Substitutions in a minibinder against an acyl carrier protein

The target, acyl carrier protein from Pseudoxanthomonas: MNEKDRILDRLRTMLQERFDADPNQVTEETKLSQLGVDSILMADMMIDIESDLDFTFKTLDLPKNPSVGDVVRLIQESMQPAG

The starting binder, 94 residues long: MSEEERESLERFFRIVFNTLLLFRDDGKADDLIRIARRAAEKTGAEEAFEDLKDEFKKADDSFEKIIEAFLEVAEKYLGEKAAEEYREEYEEAQ

In silico complex, binder last:
Amino acid sequence: MNEKDRILDRLRTMLQERFDADPNQVTEETKLSQLGVDSILMADMMIDIESDLDFTFKTLDLPKNPSVGDVVRLIQESMQPAG
Amino acid sequence: MSEEERESLERFFRIVFNTLLLFRDDGKADDLIRIARRAAEKTGAEEAFEDLKDEFKKADDSFEKIIEAFLEVAEKYLGEKAAEEYREEYEEAQ
């Protein structure tokens, strides 16, 4: 299983635990707003992700209505060495 | 200031600044203070958090004043160059 799939699975678990989202229905195209996640809940979730995966997001400049895939992308980008 | 203290402050301000980016212009001072408190607990930057909390309260729910409050406190703890870098990043994200 690659890094992206591992991250996606971790997000599915977190969304299930916090927002009761069915992990079998959550895809990269799923909008966080569809799961009841507003900006303040998203900020809480991002801190939890940073703690769980032991990193700090380099940025949270996301589109206005972000998808699960957008969050996966930021996690991957933030965990990469800057070079 | 020690290297460890500076790293803690940098992580604290980064978490808070990232939250400002998420809020766009919908953020409220009370919500921001709550998230900043979590950031302080994670990073240990409690003195910077108390200053930031006081300034966010003065800014009320004016997001423009909230950004200026963030930059003022970031300058106090990390210096003028760091605050200018955050300002540039914020303006580019607009």
């Amino acid at each position: 299983m690659n890094e992206k799939d591992r991250i996606l699975d971790r997000l599915r678990t977190m969304l299930q635990e916090r927002f009761d989202a069915d992990p079998n229905q959550v895809t990269e195209e799923t909008k966080l707003s569809q799961l009841g996640v507003d900006s303040i809940l998203m900020a809480d979730m991002m801190i939890d992700i940073e703690s769980d995966l032991d990193f700090t997001f380099k940025t949270l400049d996301l589109p206005k209505n972000p998808s699960v895939g957008d969050v996966v992308r930021l996690i991957q980008e933030s965990m990469q060495p800057a070079g | 200031m020690s290297e460890e203290e500076r790293e803690s402050l940098e992580r604290f301000f980064r978490i808070v600044f990232n939250t400002l980016l998420l809020f766009r212009d919908d953020g409220k001072a009370d919500d921001l203070i709550r998230i900043a408190r979590r950031a302080a607990e994670k990073t240990g930057a409690e003195e910077a958090f108390e200053d930031l909390k006081d300034e966010f309260k003065k800014a009320d729910d004016s997001f423009e004043k909230i950004i200026e409050a963030f930059l003022e406190v970031a300058e106090k703890y990390l210096g003028e160059k760091a605050a200018e870098e955050y300002r540039e990043e914020y303006e580019e994200a607009q």

The site has a helical part and a loop part. The helical part displays the target's nonpolar Ile40, Met42, Ala43 and Ile47 alongside Ser39 and the acidic Asp44, Asp48 and Glu50. The loop, from target Thr56 to Leu62, offers backbone groups for hydrogen bonding and the nonpolar Leu60. The binder's first helix meets both parts, while its second lies against the helical part. All structures and effects on binding are a prediction model's plausible guesses, not measurements.

1. The first mutant has isoleucine in place of Arg11, tyrosine in place of Arg14, glutamine in place of Phe23 and lysine in place of Arg24. In the starting binder, Arg11 grazes target Thr56, Arg14 and Arg24 hydrogen-bond to the target loop's backbone, and Phe23 covers target Ser39 and Ile40. Computed binding goes down sharply. Tyr14 and Gln23 form hydrogen bonds of their own, but Lys24 finds no steady partner and binder Asn18 loses its bond to target Phe57. These losses, with less nonpolar cover for Ile40, may outweigh the gains.

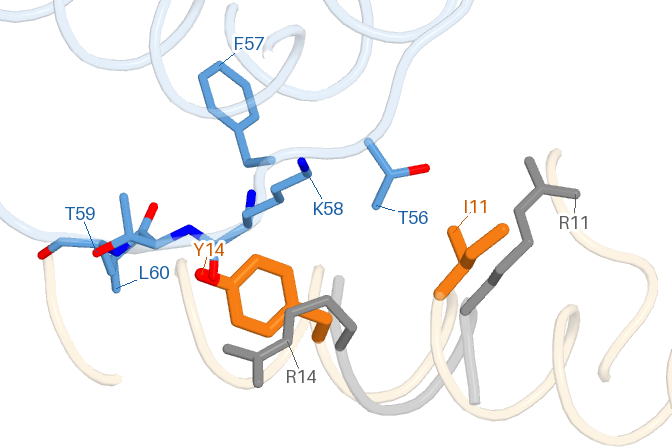
Tyrosine in place of Arg14 and isoleucine in place of Arg11 beside target Thr56 to Leu60, with old side chains gray, new ones orange and target residues blue. Throughout, dashed lines are the polar contacts of just the one model drawn; the description keeps to bonds found in a majority of the models.

2. Asparagine goes in place of Lys42, which forms a salt bridge from the binder's second helix to target Glu50. Computed binding goes up, and the substitution is kept. Asn42 hydrogen-bonds to target Ser51, and binder Arg14 now rests against target Thr56. A short, neutral side chain may fit this edge better than a flexible, charged one.

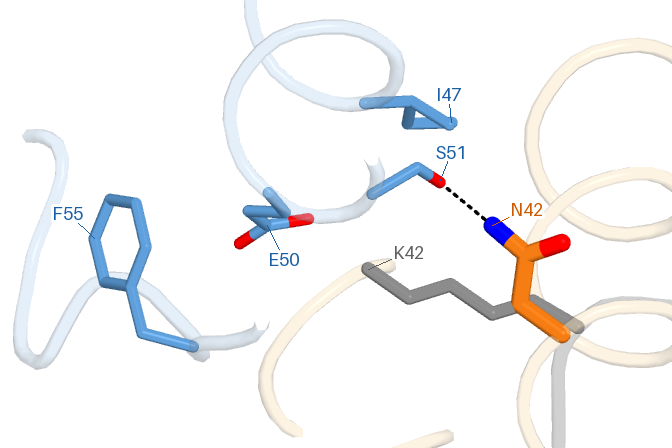
Asparagine in place of Lys42, near target Glu50 and Ser51.

3. The first helix receives threonine in place of Ile15, phenylalanine in place of Leu22 and leucine in place of Phe23. The old residues touch, respectively, target Ile47; Met42, Ala43 and Leu60; and Ser39 and Ile40. Computed binding goes up, making this the best design so far. Thr15 hydrogen-bonds to target Glu50, Phe22 spans target Ser39, Met42 and Leu60, and Leu23 adds target Ala43 to its predecessor's contacts. Moving the ring may improve the fit, though contacts also shift elsewhere and no single substitution can be credited.

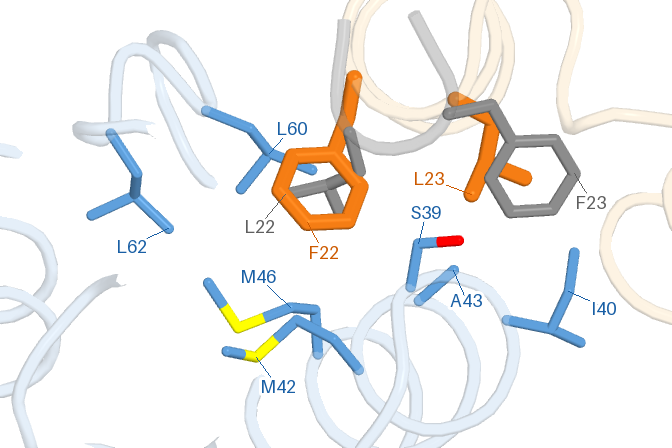
Phenylalanine in place of Leu22 and leucine in place of Phe23, near target Ser39, Ile40, Met42, Ala43 and Leu60.

4. This mutant carries glycine in place of Arg14, glutamine in place of Asn18, valine in place of Phe22 and isoleucine in place of Leu23. Arg14 and Asn18 bond to the backbone of target Lys58 and Phe57, while the other two cover the patch around target Ser39. Computed binding goes down steeply. Gly14 loses contact and Gln18 bonds to target Leu60 instead, although Val22 and Ile23 remain packed. A weaker hold on the loop may contribute, as may glycine's tendency to destabilize helices.

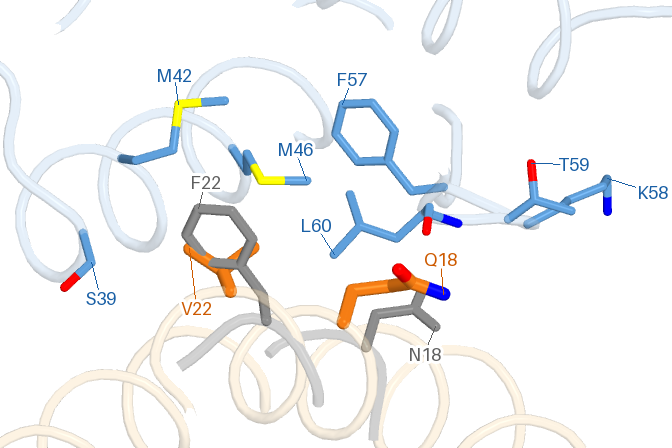
Valine in place of Phe22 and glutamine in place of Asn18, near target Met42, Phe57 and Leu60.

5. Leucine stands in place of Arg14, lysine in place of Leu23 and phenylalanine in place of Arg38. Arg14 holds the target loop, Leu23 lies on target Ile40 and Ala43, and Arg38 pairs with target Asp44 and Asp48. Computed binding goes far down. The mutant cannot be placed reliably, so its contacts are unknown. Removing salt bridges while putting a charge on a nonpolar patch is a plausible cause.

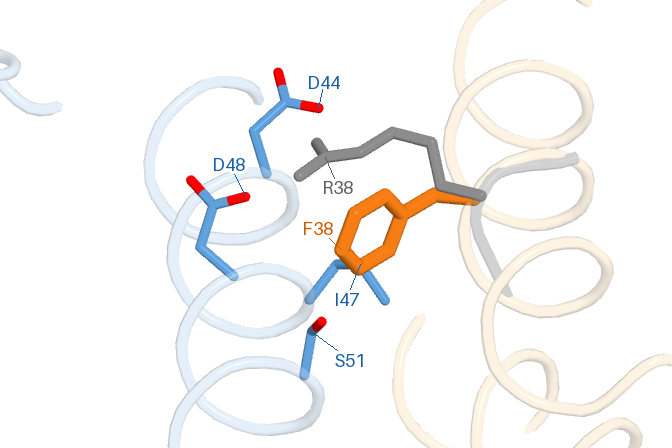
Phenylalanine in place of Arg38, overlaid on the earlier design's pose near target Asp44, Ile47 and Asp48.

6. Tryptophan is tried in place of Arg34, a salt-bridge partner of target Asp44. Computed binding goes down. The ring lies against Asp44 but cannot balance its charge, which probably explains the loss.

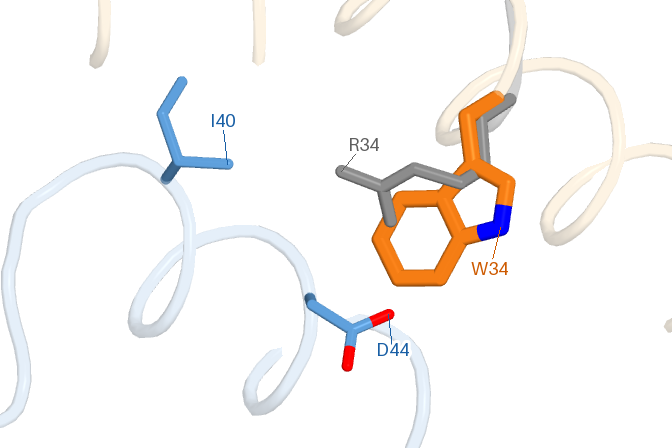
Tryptophan in place of Arg34, near target Ile40 and Asp44.

7. Isoleucine goes in place of Asp31, which touches target Ile40 from the second helix. Computed binding stays about level, and Asp31 is retained. Ile31 touches the same residue, suggesting that a more nonpolar contact adds little here.

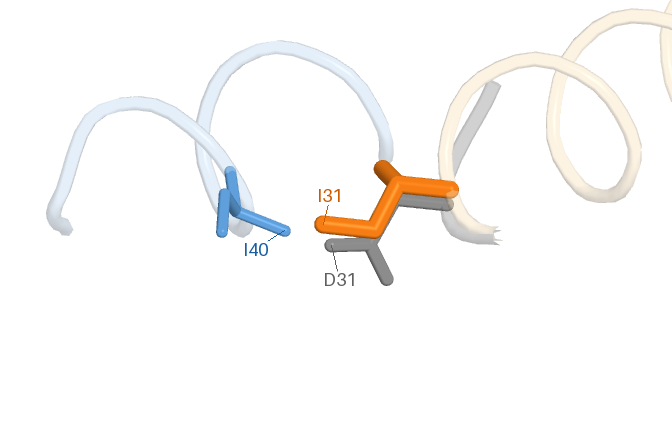
Isoleucine in place of Asp31, beside target Ile40.

8. The binder takes aspartate in place of Asn18, which hydrogen-bonds to the backbone of target Phe57 and rests on target Thr59 and Leu60. Computed binding goes down by a wide margin. Asp18 keeps the packing but loses the bond. The two side chains have nearly the same shape, so the likely cause is chemical: an amide can donate a hydrogen bond to a backbone carbonyl, whereas a carboxylate cannot and is costly to bury.

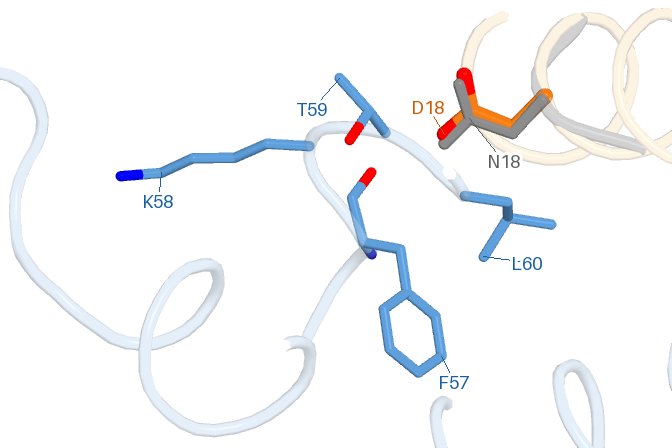
Aspartate in place of Asn18, beside target Phe57 to Leu60.

9. This mutant combines valine in place of Thr19, asparagine in place of Asp26, lysine in place of Arg38 and glutamate in place of binder Asp54. Thr19 grazes target Ala43 and Leu60, Asp26 bonds to target Ser39, Arg38 bridges target Asp44 and Asp48, and Asp54 makes no lasting contact. Computed binding goes up, and all four are carried forward. Val19 and binder Phe22 now press on target Ala43, and binder Thr15 reaches target Ile47. Lys38 keeps both salt bridges, still near the like-charged target Arg18. Asn26 gives up the hydrogen bond and Glu54 stays off the interface. Closer nonpolar packing may account for the combined gain.

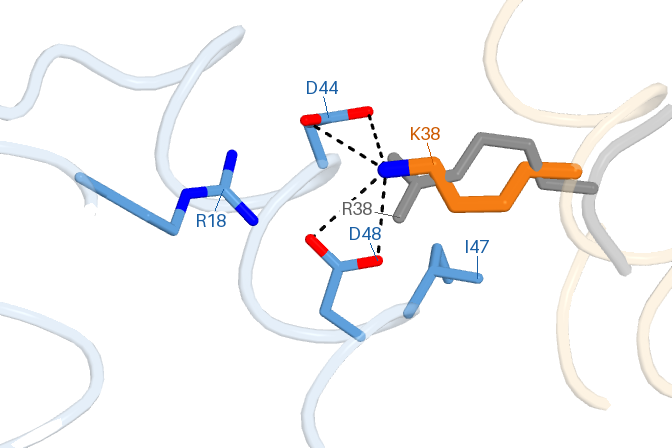
Lysine in place of Arg38, near target Arg18, Asp44, Ile47 and Asp48.

10. Valine alone goes in place of Phe22, which by now touches target Ser39, Met42, Ala43, Leu60 and Leu62. Computed binding goes down sharply. Val22 reaches only Leu60, apparently too small to fill the space between the target's helix and loop as the ring does.

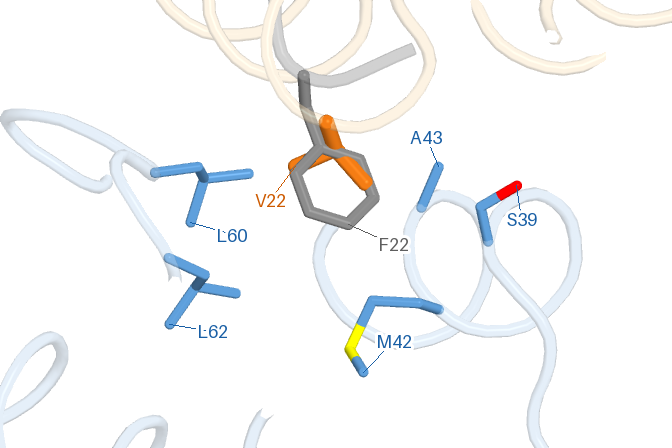
Valine in place of Phe22, among target Ser39, Met42, Ala43, Leu60 and Leu62.

11. The substitutions are isoleucine in place of Phe22 and histidine in place of both Leu23 and Lys38. The first two old residues cover the target's nonpolar patch, and the lysine pairs with target Asp44 and Asp48. Computed binding goes far down. Ile22 touches only target Leu60, His23 bonds to target Ser39, and His38 hydrogen-bonds to both aspartates. The new bonds seem a poor exchange for ring packing and salt bridges.

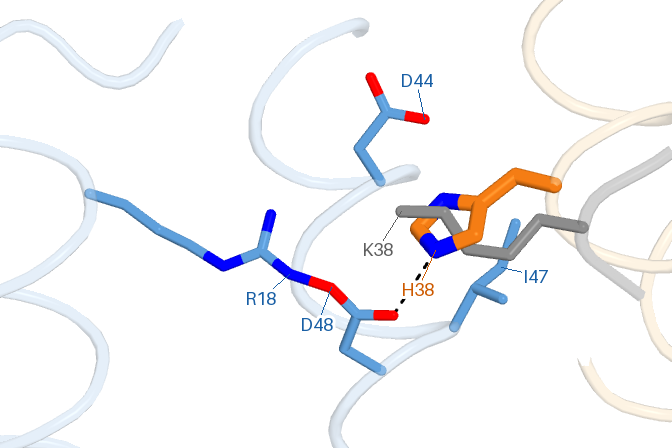
Histidine in place of Lys38, near target Arg18, Asp44, Ile47 and Asp48.

12. Here phenylalanine is in place of Thr15, histidine in place of Asn26, methionine in place of Ile35 and asparagine in place of Lys38. Asn26 only brushes the target, but the others all touch target Ile47, with Thr15 and Lys38 also engaging the nearby acids. Computed binding goes down steeply. No dependable arrangement of the complex emerges, so crowding around Ile47 and lost charge pairing are only conjectures.

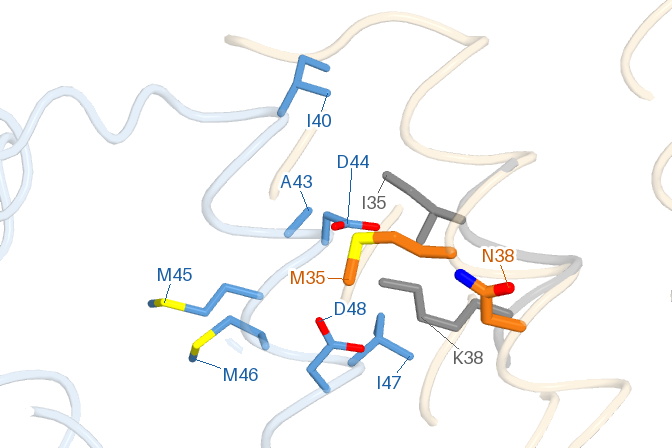
Asparagine in place of Lys38 and methionine in place of Ile35, overlaid on the earlier design's pose near target Asp44, Ile47 and Asp48.

13. This mutant has lysine in place of Arg14, threonine in place of both Asn18 and Val19, and glycine in place of Asp31. Arg14 and Asn18 bond to the target loop, while Val19 and Asp31 touch target Ala43 and Ile40. Computed binding goes down greatly. Lys14 preserves the bond to target Lys58, but Thr18 makes none to target Phe57, Thr19 makes only faint contact and Gly31 has no steady partner. The missing Phe57 bond recalls mutant 8, though the other losses may share the blame.

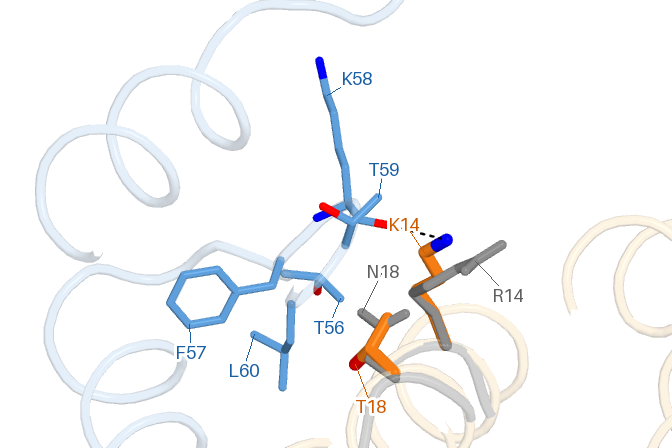
Threonine in place of Asn18 and lysine in place of Arg14, beside target Thr56 to Leu60.

14. Tryptophan goes in place of Ile35, which lies against target Ile47. Computed binding goes down. Trp35 spreads over target Ile40, Ala43, Asp44 and Ile47 and bonds to Asp44, but binder Val19 and Phe22 lose Ala43, and binder Asp31 loses Ile40. The bulky ring appears to gain its contacts at its neighbors' expense.

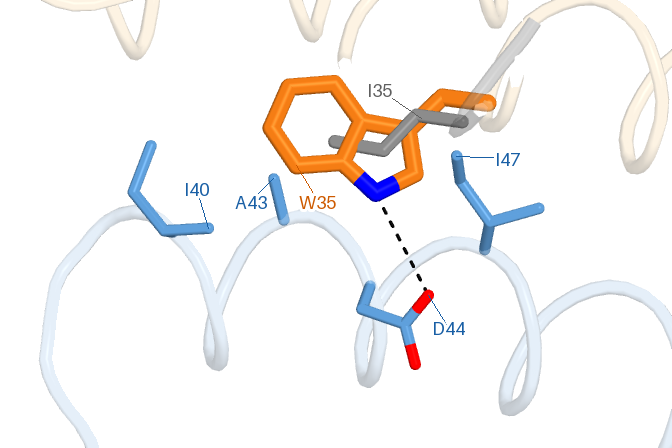
Tryptophan in place of Ile35, near target Ile40, Ala43, Asp44 and Ile47.

15. With isoleucine in place of Leu23, which covers target Ser39, Ile40 and Ala43, computed binding goes down. Ile23 misses Ser39, binder Phe22 leaves Ala43, and binder Arg14 loses its bond to target Lys58. The side chains are isomers, so branching nearer the backbone probably disturbs the fit.

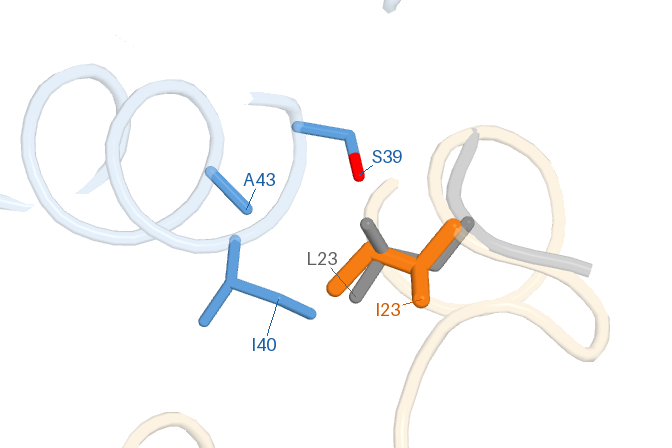
Isoleucine in place of Leu23, near target Ser39, Ile40 and Ala43.

16. Glutamate stands in place of both Arg11 and Arg34, with arginine in place of Phe22. In the best design so far, the two arginines merely skim target Thr56 and Ile40, whereas Phe22 sits between the target's helix and loop. Computed binding goes down sharply. Arg22 touches target Leu60 and Leu62 and bonds to the backbone of target Leu62 and Pro63, but leaves the helix. That probably hurts, and the glutamates, though scarcely in contact, may be repelled by the acidic target.

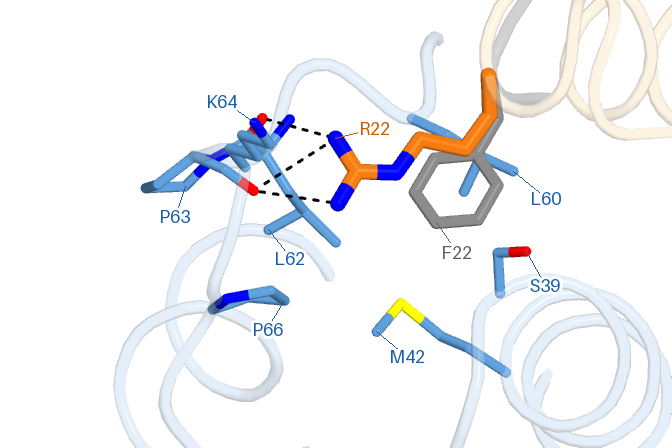
Arginine in place of Phe22, near target Met42, Leu60, Leu62 and Pro63.

17. Alanine goes in place of Leu23, the residue lying over target Ser39, Ile40 and Ala43. Computed binding goes far down. Ala23 hardly reaches Ser39 and Ile40, and binder Phe22 again loses Ala43. A methyl group seems too small to cover this patch.

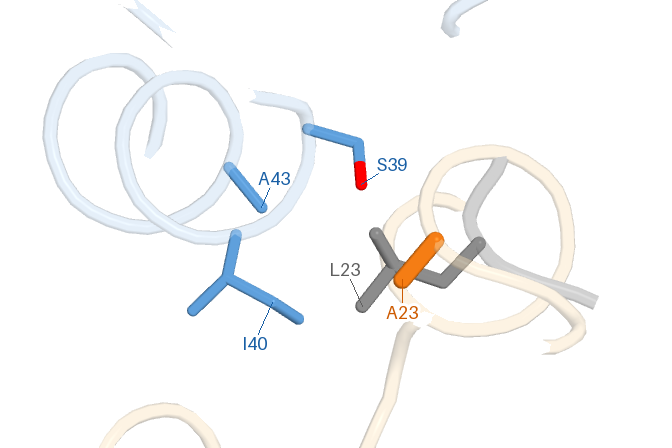
Alanine in place of Leu23, near target Ser39, Ile40 and Ala43.

The best design overall is mutant 9, which includes the substitutions of mutants 2 and 3. It differs from the start in having Thr15, Val19, Phe22, Leu23, Asn26, Lys38, Asn42 and Glu54. Its computed binding is far higher, and its interface is predicted with confidence.

Its sequence: MSEEERESLERFFRTVFNVLLFLRDNGKADDLIRIARKAAENTGAEEAFEDLKEEFKKADDSFEKIIEAFLEVAEKYLGEKAAEEYREEYEEAQ

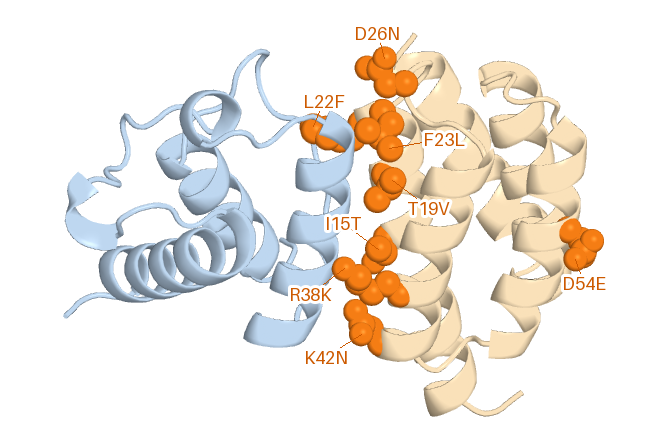
The final complex, with the target pale blue, the binder pale orange and side chains that differ from the start as orange spheres.

The predictions favor a closely fitted nonpolar center with polar anchors on either side. At the center, binder position 22 does best with a phenylalanine ring linking target Met42 and Ala43 to Leu60 and Leu62, and position 23 with leucine over target Ser39, Ile40 and Ala43. Binder Val19 and Ile35 add moderately sized side chains against target Ala43 and Ile47. On the loop side, the predictions favor the amide of binder Asn18 bonded to the backbone of target Phe57, with binder Arg14 holding that of target Lys58. On the acidic side, they favor a positive charge at binder position 38 for target Asp44 and Asp48, threonine at 15 for target Glu50, and asparagine over lysine at 42. Positions 14, 15, 19 and 38 change only alongside others, so their preferences are less certain. The substitutions to avoid, as computed, are small or beta-branched side chains at 22 and 23, a carboxylate at 18, and tryptophan at 34 or 35.